Scientist: How does a binder grip a helical surface where a few greasy side chains sit among many charged and polar ones? That is the problem at this site on protein YqjC from Janthinobacterium.

The target sequence is MNLLSKTALTLLLAAACVGASAADTRLAGCAAKRESIRSELQQAQEQGLSDKVAGLTRALDEVNAHCRDNALVERHNKKVLKAQAKVNQTERSLRLAQEANKEPKKIAKLEGKLEKARAELAALQAQQP

The starting minibinder, 63 residues long, is SDDPDANDRFLDAMVSDVYELAKRIQSAGPDGLSPEEAARRTRELQKKNGKPDVSDTLAFALS

Structure prediction before any mutation:
Amino acid sequence: MNLLSKTALTLLLAAACVGASAADTRLAGCAAKRESIRSELQQAQEQGLSDKVAGLTRALDEVNAHCRDNALVERHNKKVLKAQAKVNQTERSLRLAQEANKEPKKIAKLEGKLEKARAELAALQAQQP
Amino acid sequence: SDDPDANDRFLDAMVSDVYELAKRIQSAGPDGLSPEEAARRTRELQKKNGKPDVSDTLAFALS
Repeated sequence: MNLLSKTALTLLLAAACVGASAADTRLAGCAAKRESIRSELQQAQEQGLSDKVAGLTRALDEVNAHCRDNALVERHNKKVLKAQAKVNQTERSLRLAQEANKEPKKIAKLEGKLEKARAELAALQAQQP
Repeated sequence: SDDPDANDRFLDAMVSDVYELAKRIQSAGPDGLSPEEAARRTRELQKKNGKPDVSDTLAFALS
């Protein structure tokens, strides 16, 4: 019960934070592109430029359909790559320790580290940017 | 070494370098490359240069 309630509340807070932060400090992404097109569309409508209105309407539709904030996607993709690199690094360390017949305590510590690294990778892969 | 912050910075730098290289390889030809082909070429180039292997997930990151 508490975990599910906290999960739902966390999702609402995250959405609010993303919306507020993105809108206030960075109108450089897709929101900025949409606003630029909307401003030009309003001007073309006020001037009666019907061909320009049609072109800008099509441009706005394309942005709405296809524009993604590449910085958020890139940041997520880099996190996934980093998590995979940490798994690979820990797998190599465990293999070398096993081949060197290191103490069982050291082997168990590396196995726990590997389990944690794999769990982080899986969690990141389940998230959407 | 055993410094977790230094290793974290190393991994961040390596990932950024590999990702940027892979994007350049993906975009280099007039048709571009699929994410899978760009990832394979990037990993082969990194292997030739003695760099750490980053990735089964590089193709996903490029898609």

Colleague: It has to cover exposed carbon while leaving charges a partner or access to water. Here binder helices 1 and 3 meet the target. Every structure and outcome we discuss is computed, with binding judged from modelled complexes rather than measured.

Scientist: What does a round with Asn7Ser and Met14Val, both in helix 1, give?

Colleague: The variant is predicted to bind far more weakly, with no reliable placement on the target. Asn7 hydrogen-bonds to target Gln89, while Met14 only grazes target Ala85. Serine may be too short for that bond, but the two swaps cannot be separated.

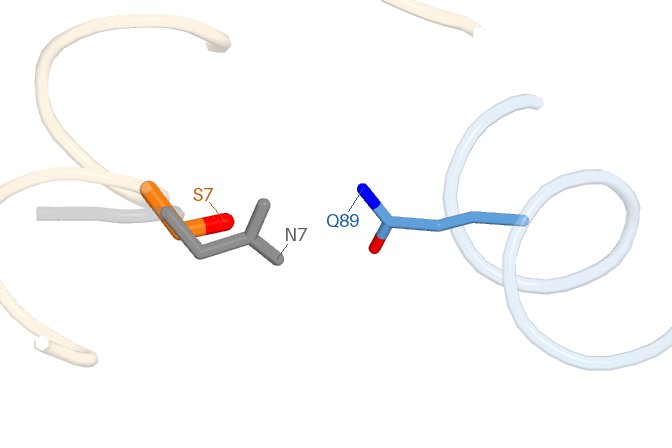
Asn7Ser beside target Gln89, with the old side chain gray, the new one orange and target residues blue. Throughout, dashed lines are the polar contacts of just the one model drawn; a bond that most other predictions lack is treated as absent in the text.

Scientist: And Asp12Lys?

Colleague: Predicted binding is far weaker, and no convincing complex emerges. Asp12 forms a salt bridge with target Lys82, so reversing its charge probably turns attraction into repulsion.

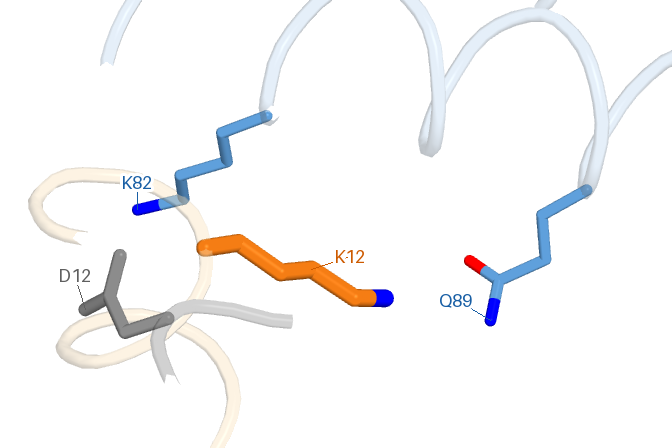
Asp12Lys with target Lys82 and Gln89.

Scientist: What about Val15Trp?

Colleague: It is predicted to bind much more weakly. Val15 nestles against target Lys78, Leu81 and Lys82. The variant has no dependable pose, plausibly because the large indole ring does not fit there.

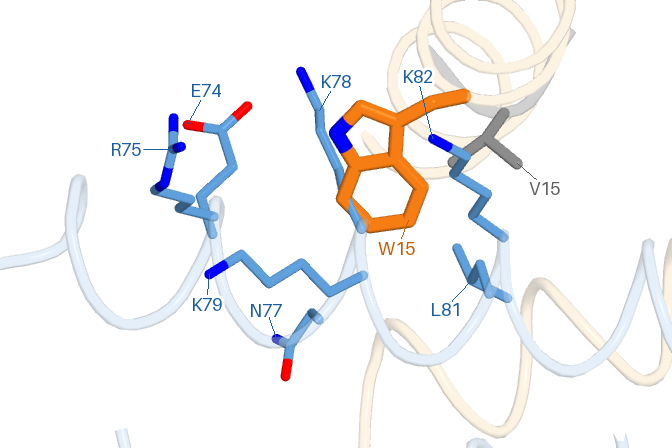
Val15Trp among target Lys78, Leu81 and Lys82.

Scientist: Suppose Asn7Tyr, Val15Phe, Asp56His and Phe60Gln come together?

Colleague: Far weaker binding is predicted, with the arrangement unresolved. Asp56 and Phe60 in helix 3 only brush the target. Losing Asn7's hydrogen bond or crowding position 15 could matter more, though neither is isolated.

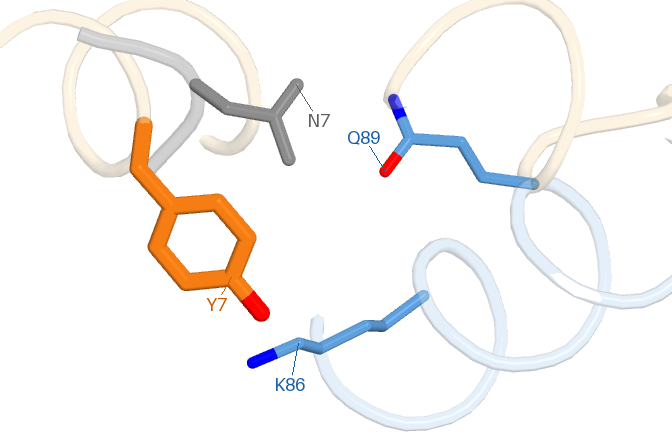
Asn7Tyr near target Lys86 and Gln89.

Scientist: How does Ala61Gln, in helix 3, fare?

Colleague: It is predicted to bind more tightly and becomes the best design so far. Both residues lie against target Asn77 and Leu81, but alanine hydrogen-bonds to Asn77 through its own backbone, whereas glutamine's side chain reaches the target backbone there. The binder shifts: Asp8 pairs with target Lys86, Leu11 meets target Gln89, and Tyr19 hydrogen-bonds to target Asn77, while Thr57 leaves target Gln84. The gain may come from this wider adjustment.

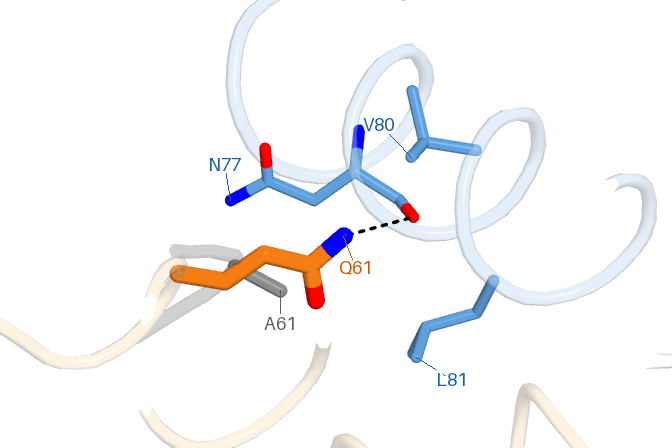
Ala61Gln with target Asn77, Val80 and Leu81.

Scientist: Keeping Gln61, what do Asp8Val and Leu11Lys do?

Colleague: The pair is predicted to bind much more weakly, without a trustworthy pose. Valine cannot make Asp8's salt bridges to target Lys82 and Lys86. Leu11 rests against those same lysines, where another positive charge is probably unwelcome.

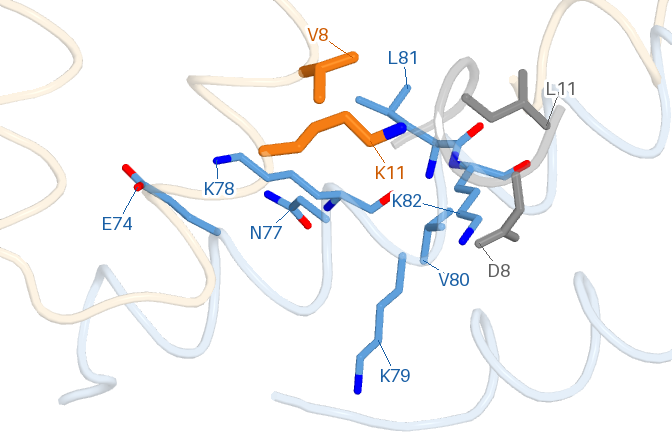
Leu11Lys and Asp8Val with target Lys78, Leu81 and Lys82.

Scientist: And a round with Tyr19Phe and Pro52Asp?

Colleague: Tighter binding is predicted, making this the best design so far. Phe19 loses the hydrogen bond but keeps the ring against target Glu74, Asn77, Lys78 and Leu81. Position 52 trades target Ala85 and Gln89 for Arg92. As the binder shifts, its Asp53 and Asp56 form salt bridges with that arginine, which may explain the gain, though neither swap alone earns the credit.

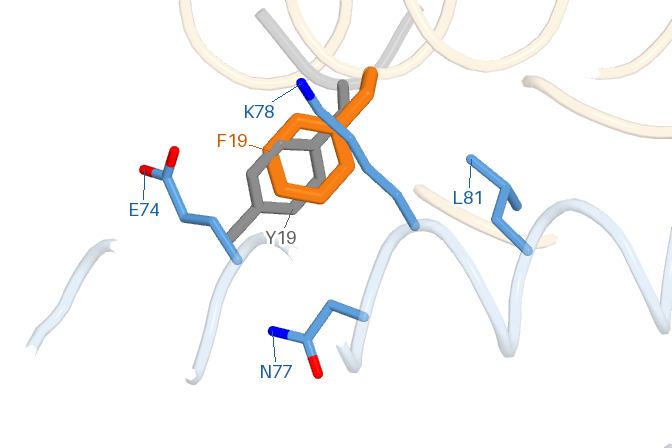
Tyr19Phe with target Glu74, Asn77, Lys78 and Leu81.

Scientist: From there, what about Asn7Leu, Leu11Ser, Phe19Tyr and Asp52Tyr?

Colleague: That combination is predicted to bind far more weakly. Leu7 and Tyr52 touch target Gln89 and Tyr19 keeps its ring contacts, but Ser11 has no stable partner. The pose moves, breaking salt bridges from Asp8 to target Lys82 and Asp56 to target Arg92. New contacts, including Asp5 with target Lys113, apparently do not compensate.

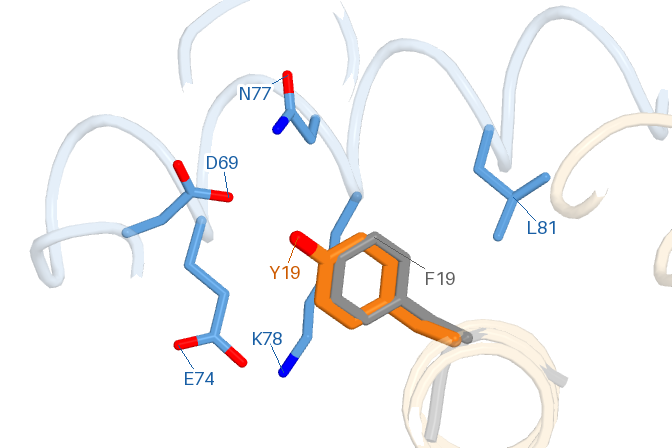
Phe19Tyr with target Glu74, Asn77, Lys78 and Leu81.

Scientist: What if Phe19Tyr comes with Ala28Gly?

Colleague: Modelled binding is much weaker, and the placement is uncertain. Tyrosine fits this spot in earlier designs, and Ala28, in a loop, has no lasting target contact, so the contacts do not explain this result.

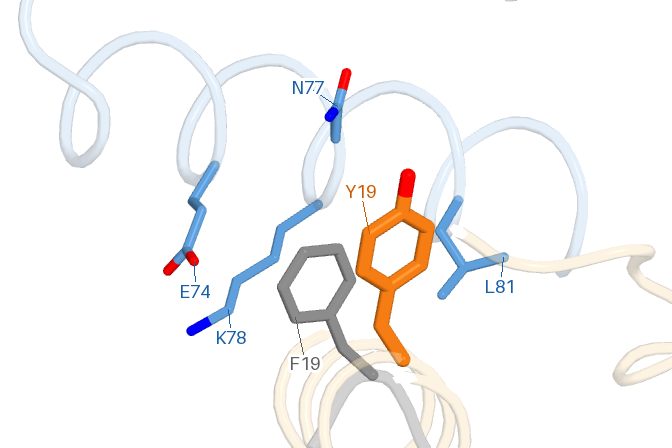
Phe19Tyr beside target Glu74, Asn77, Lys78 and Leu81.

Scientist: Then Phe19Glu with Phe60Ile?

Colleague: This variant is predicted to bind far more weakly and finds no clear pose. Glutamate replaces a packed ring with negative charge near target Glu74. Phe60 by now lies against target Leu81 and Gln84, so losing either ring could be costly.

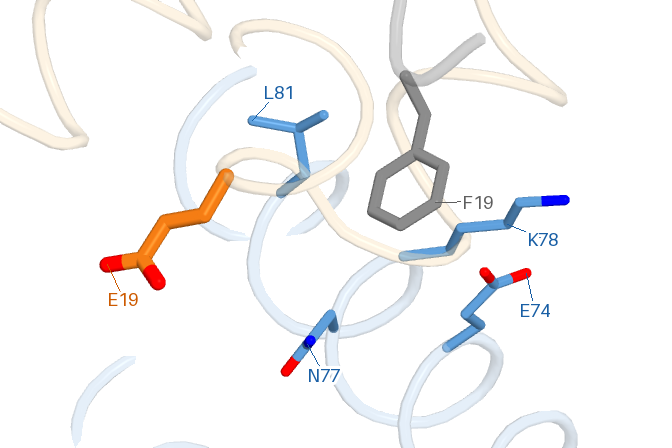
Phe19Glu with target Glu74, Asn77, Lys78 and Leu81.

Scientist: What does Leu11Ser do alone?

Colleague: It weakens predicted binding greatly. Leucine contacts target Lys82, Lys86 and Gln89, whereas serine holds nothing steadily and the binder sits differently. Leucine probably serves to cover the carbon stems of those polar side chains.

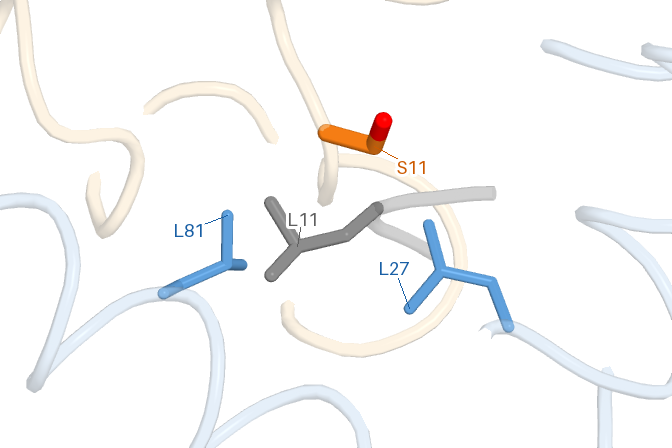
Leu11Ser with target Leu27 and Leu81.

Scientist: How about Asp12Glu, Ser16Tyr, Glu20Tyr and Asp53Tyr?

Colleague: Much weaker binding is expected, with no credible complex. The swaps remove Glu20's like charge near target Glu74, but also Asp53's salt bridge to target Arg92. They lengthen the acid facing target Lys82 and add bulk near target Lys78, so several causes are possible.

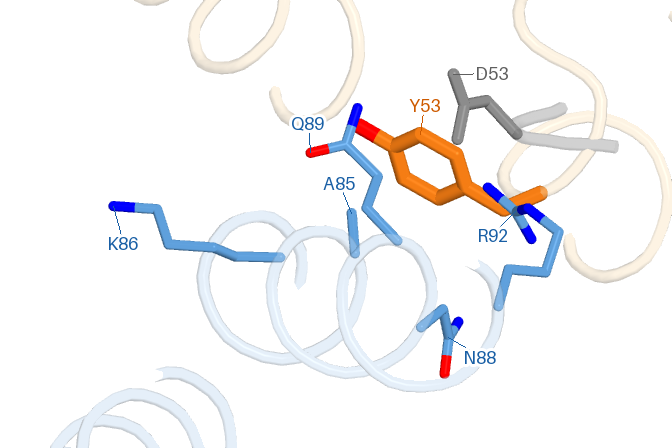
Asp53Tyr near target Asn88, Gln89 and Arg92.

Scientist: And Asp8Thr, Leu11Ile, Glu20Leu and Phe60Tyr?

Colleague: The design is predicted to bind far more weakly, its position unsettled. Threonine lacks Asp8's charge for target Lys82, and the altered shapes at 11 and 60 may disturb packing. Any benefit from neutralizing Glu20 is hidden.

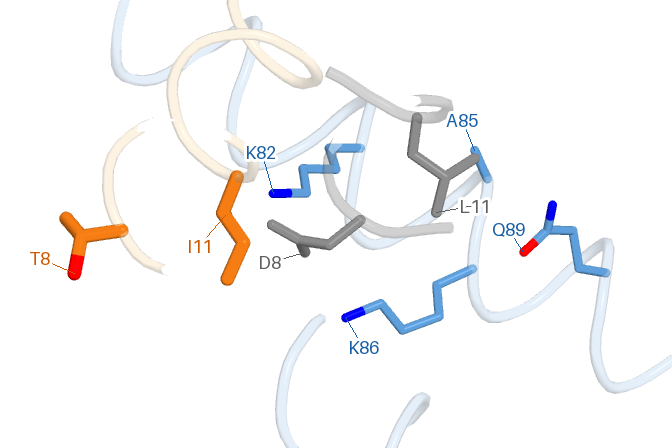
Leu11Ile and Asp8Thr with target Lys82, Lys86 and Gln89.

Scientist: What comes of Leu11Glu, Asp12Asn, Asp53Met and Phe60Val?

Colleague: Predicted binding falls sharply, and no reliable pose remains. The acids at 12 and 53 that pair with target Lys82 and Arg92 disappear, along with hydrophobic bulk at 11 and 60. Any of these might contribute.

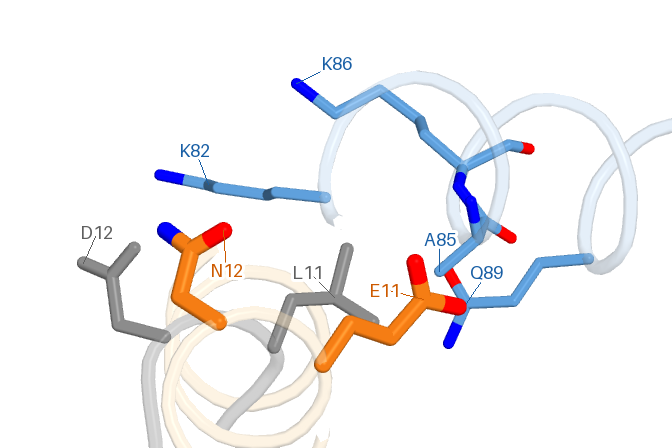
Leu11Glu and Asp12Asn with target Lys82, Lys86 and Gln89.

Scientist: And a round with Phe19Tyr, Ala28Gly, Asp53Met and Gln61Ala?

Colleague: It is predicted to bind more tightly and is now the best design so far. Tyr19 keeps the ring contacts, and Ala61 still touches target Leu81. Gly28 makes a backbone-to-backbone hydrogen bond with target Asn64, while Met53 exchanges a salt bridge for packing against target Gln89. Binder Gln26 reaches target Arg34, and Phe60 reaches target Arg26, although Leu11, Asp52 and Asp56 each lose a contact. The broader footprint may be responsible. Since Phe19Tyr and Ala28Gly fare badly as a pair, their effect seems to depend on the accompanying swaps.

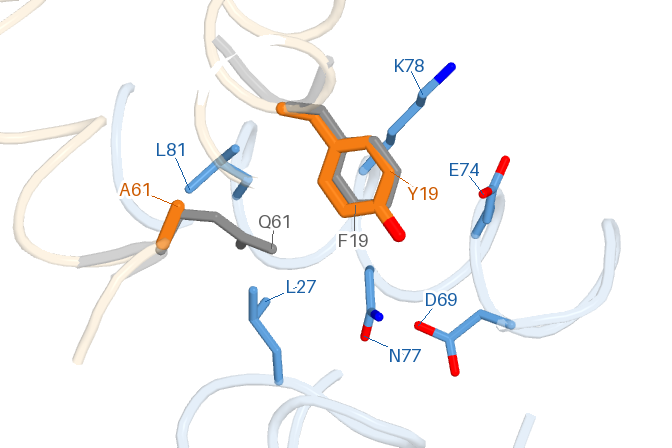
Phe19Tyr and Gln61Ala with target Glu74, Asn77, Lys78 and Leu81.

Scientist: On that design, what do Asp12Lys, Gly28Asp, Asp52Ala and Met53Gln give?

Colleague: Far weaker predicted binding, with no dependable arrangement. Asp12Lys, facing target Lys82, is already damaging alone in the starting design. The swaps at 28 and 53 may also disturb contacts with target Asn64 and Gln89, while Asp52 only skims target Arg92.

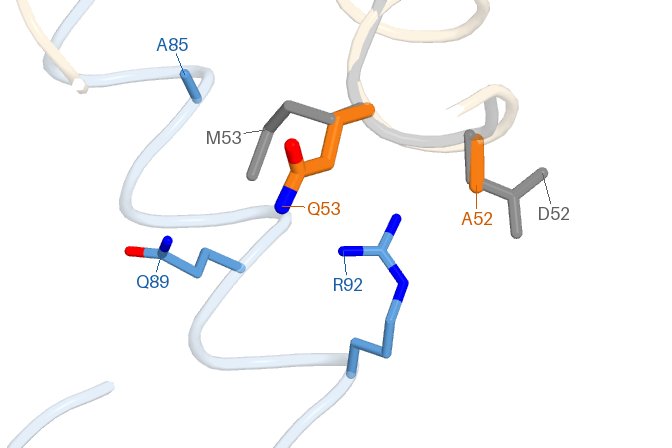
Met53Gln and Asp52Ala with target Ala85, Gln89 and Arg92.

Scientist: Which design is best overall?

Colleague: The one from the fifteenth round, predicted to bind far more tightly than the start, with a confidently modelled interface. Its net changes are Ala28Gly, Pro52Asp and Asp53Met.

Its sequence is SDDPDANDRFLDAMVSDVYELAKRIQSGGPDGLSPEEAARRTRELQKKNGKDMVSDTLAFALS

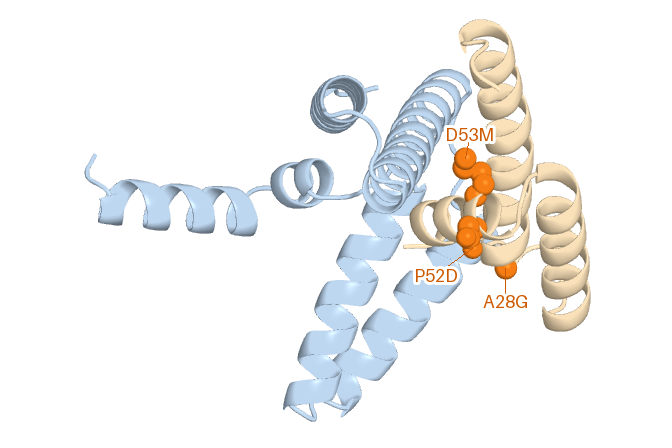
The whole final complex, with the target pale blue, the binder pale orange and side chains that differ from the start as orange spheres.

Scientist: So what does this target want from a binder?

Colleague: Along helix 1, the predictions favor leucine at 11, compact valine at 15 and an aromatic ring at 19, covering target Leu81 and the neighboring lysine stems. Beside them, Asp8 and Asp12 pair with target Lys82, and Asn7 hydrogen-bonds to target Gln89.

In helix 3, the favored combination has Met53 against target Gln89, Asp56 paired with target Arg92, and Phe60 spanning target Arg26, Leu27, Val80, Leu81 and Gln84. Gly28 adds a loop contact, but its value, like the choice at 53 and 61, appears to depend on context. The predictions argue against positive charge facing target Lys82, a bulky ring at 15 and a small polar residue at 11.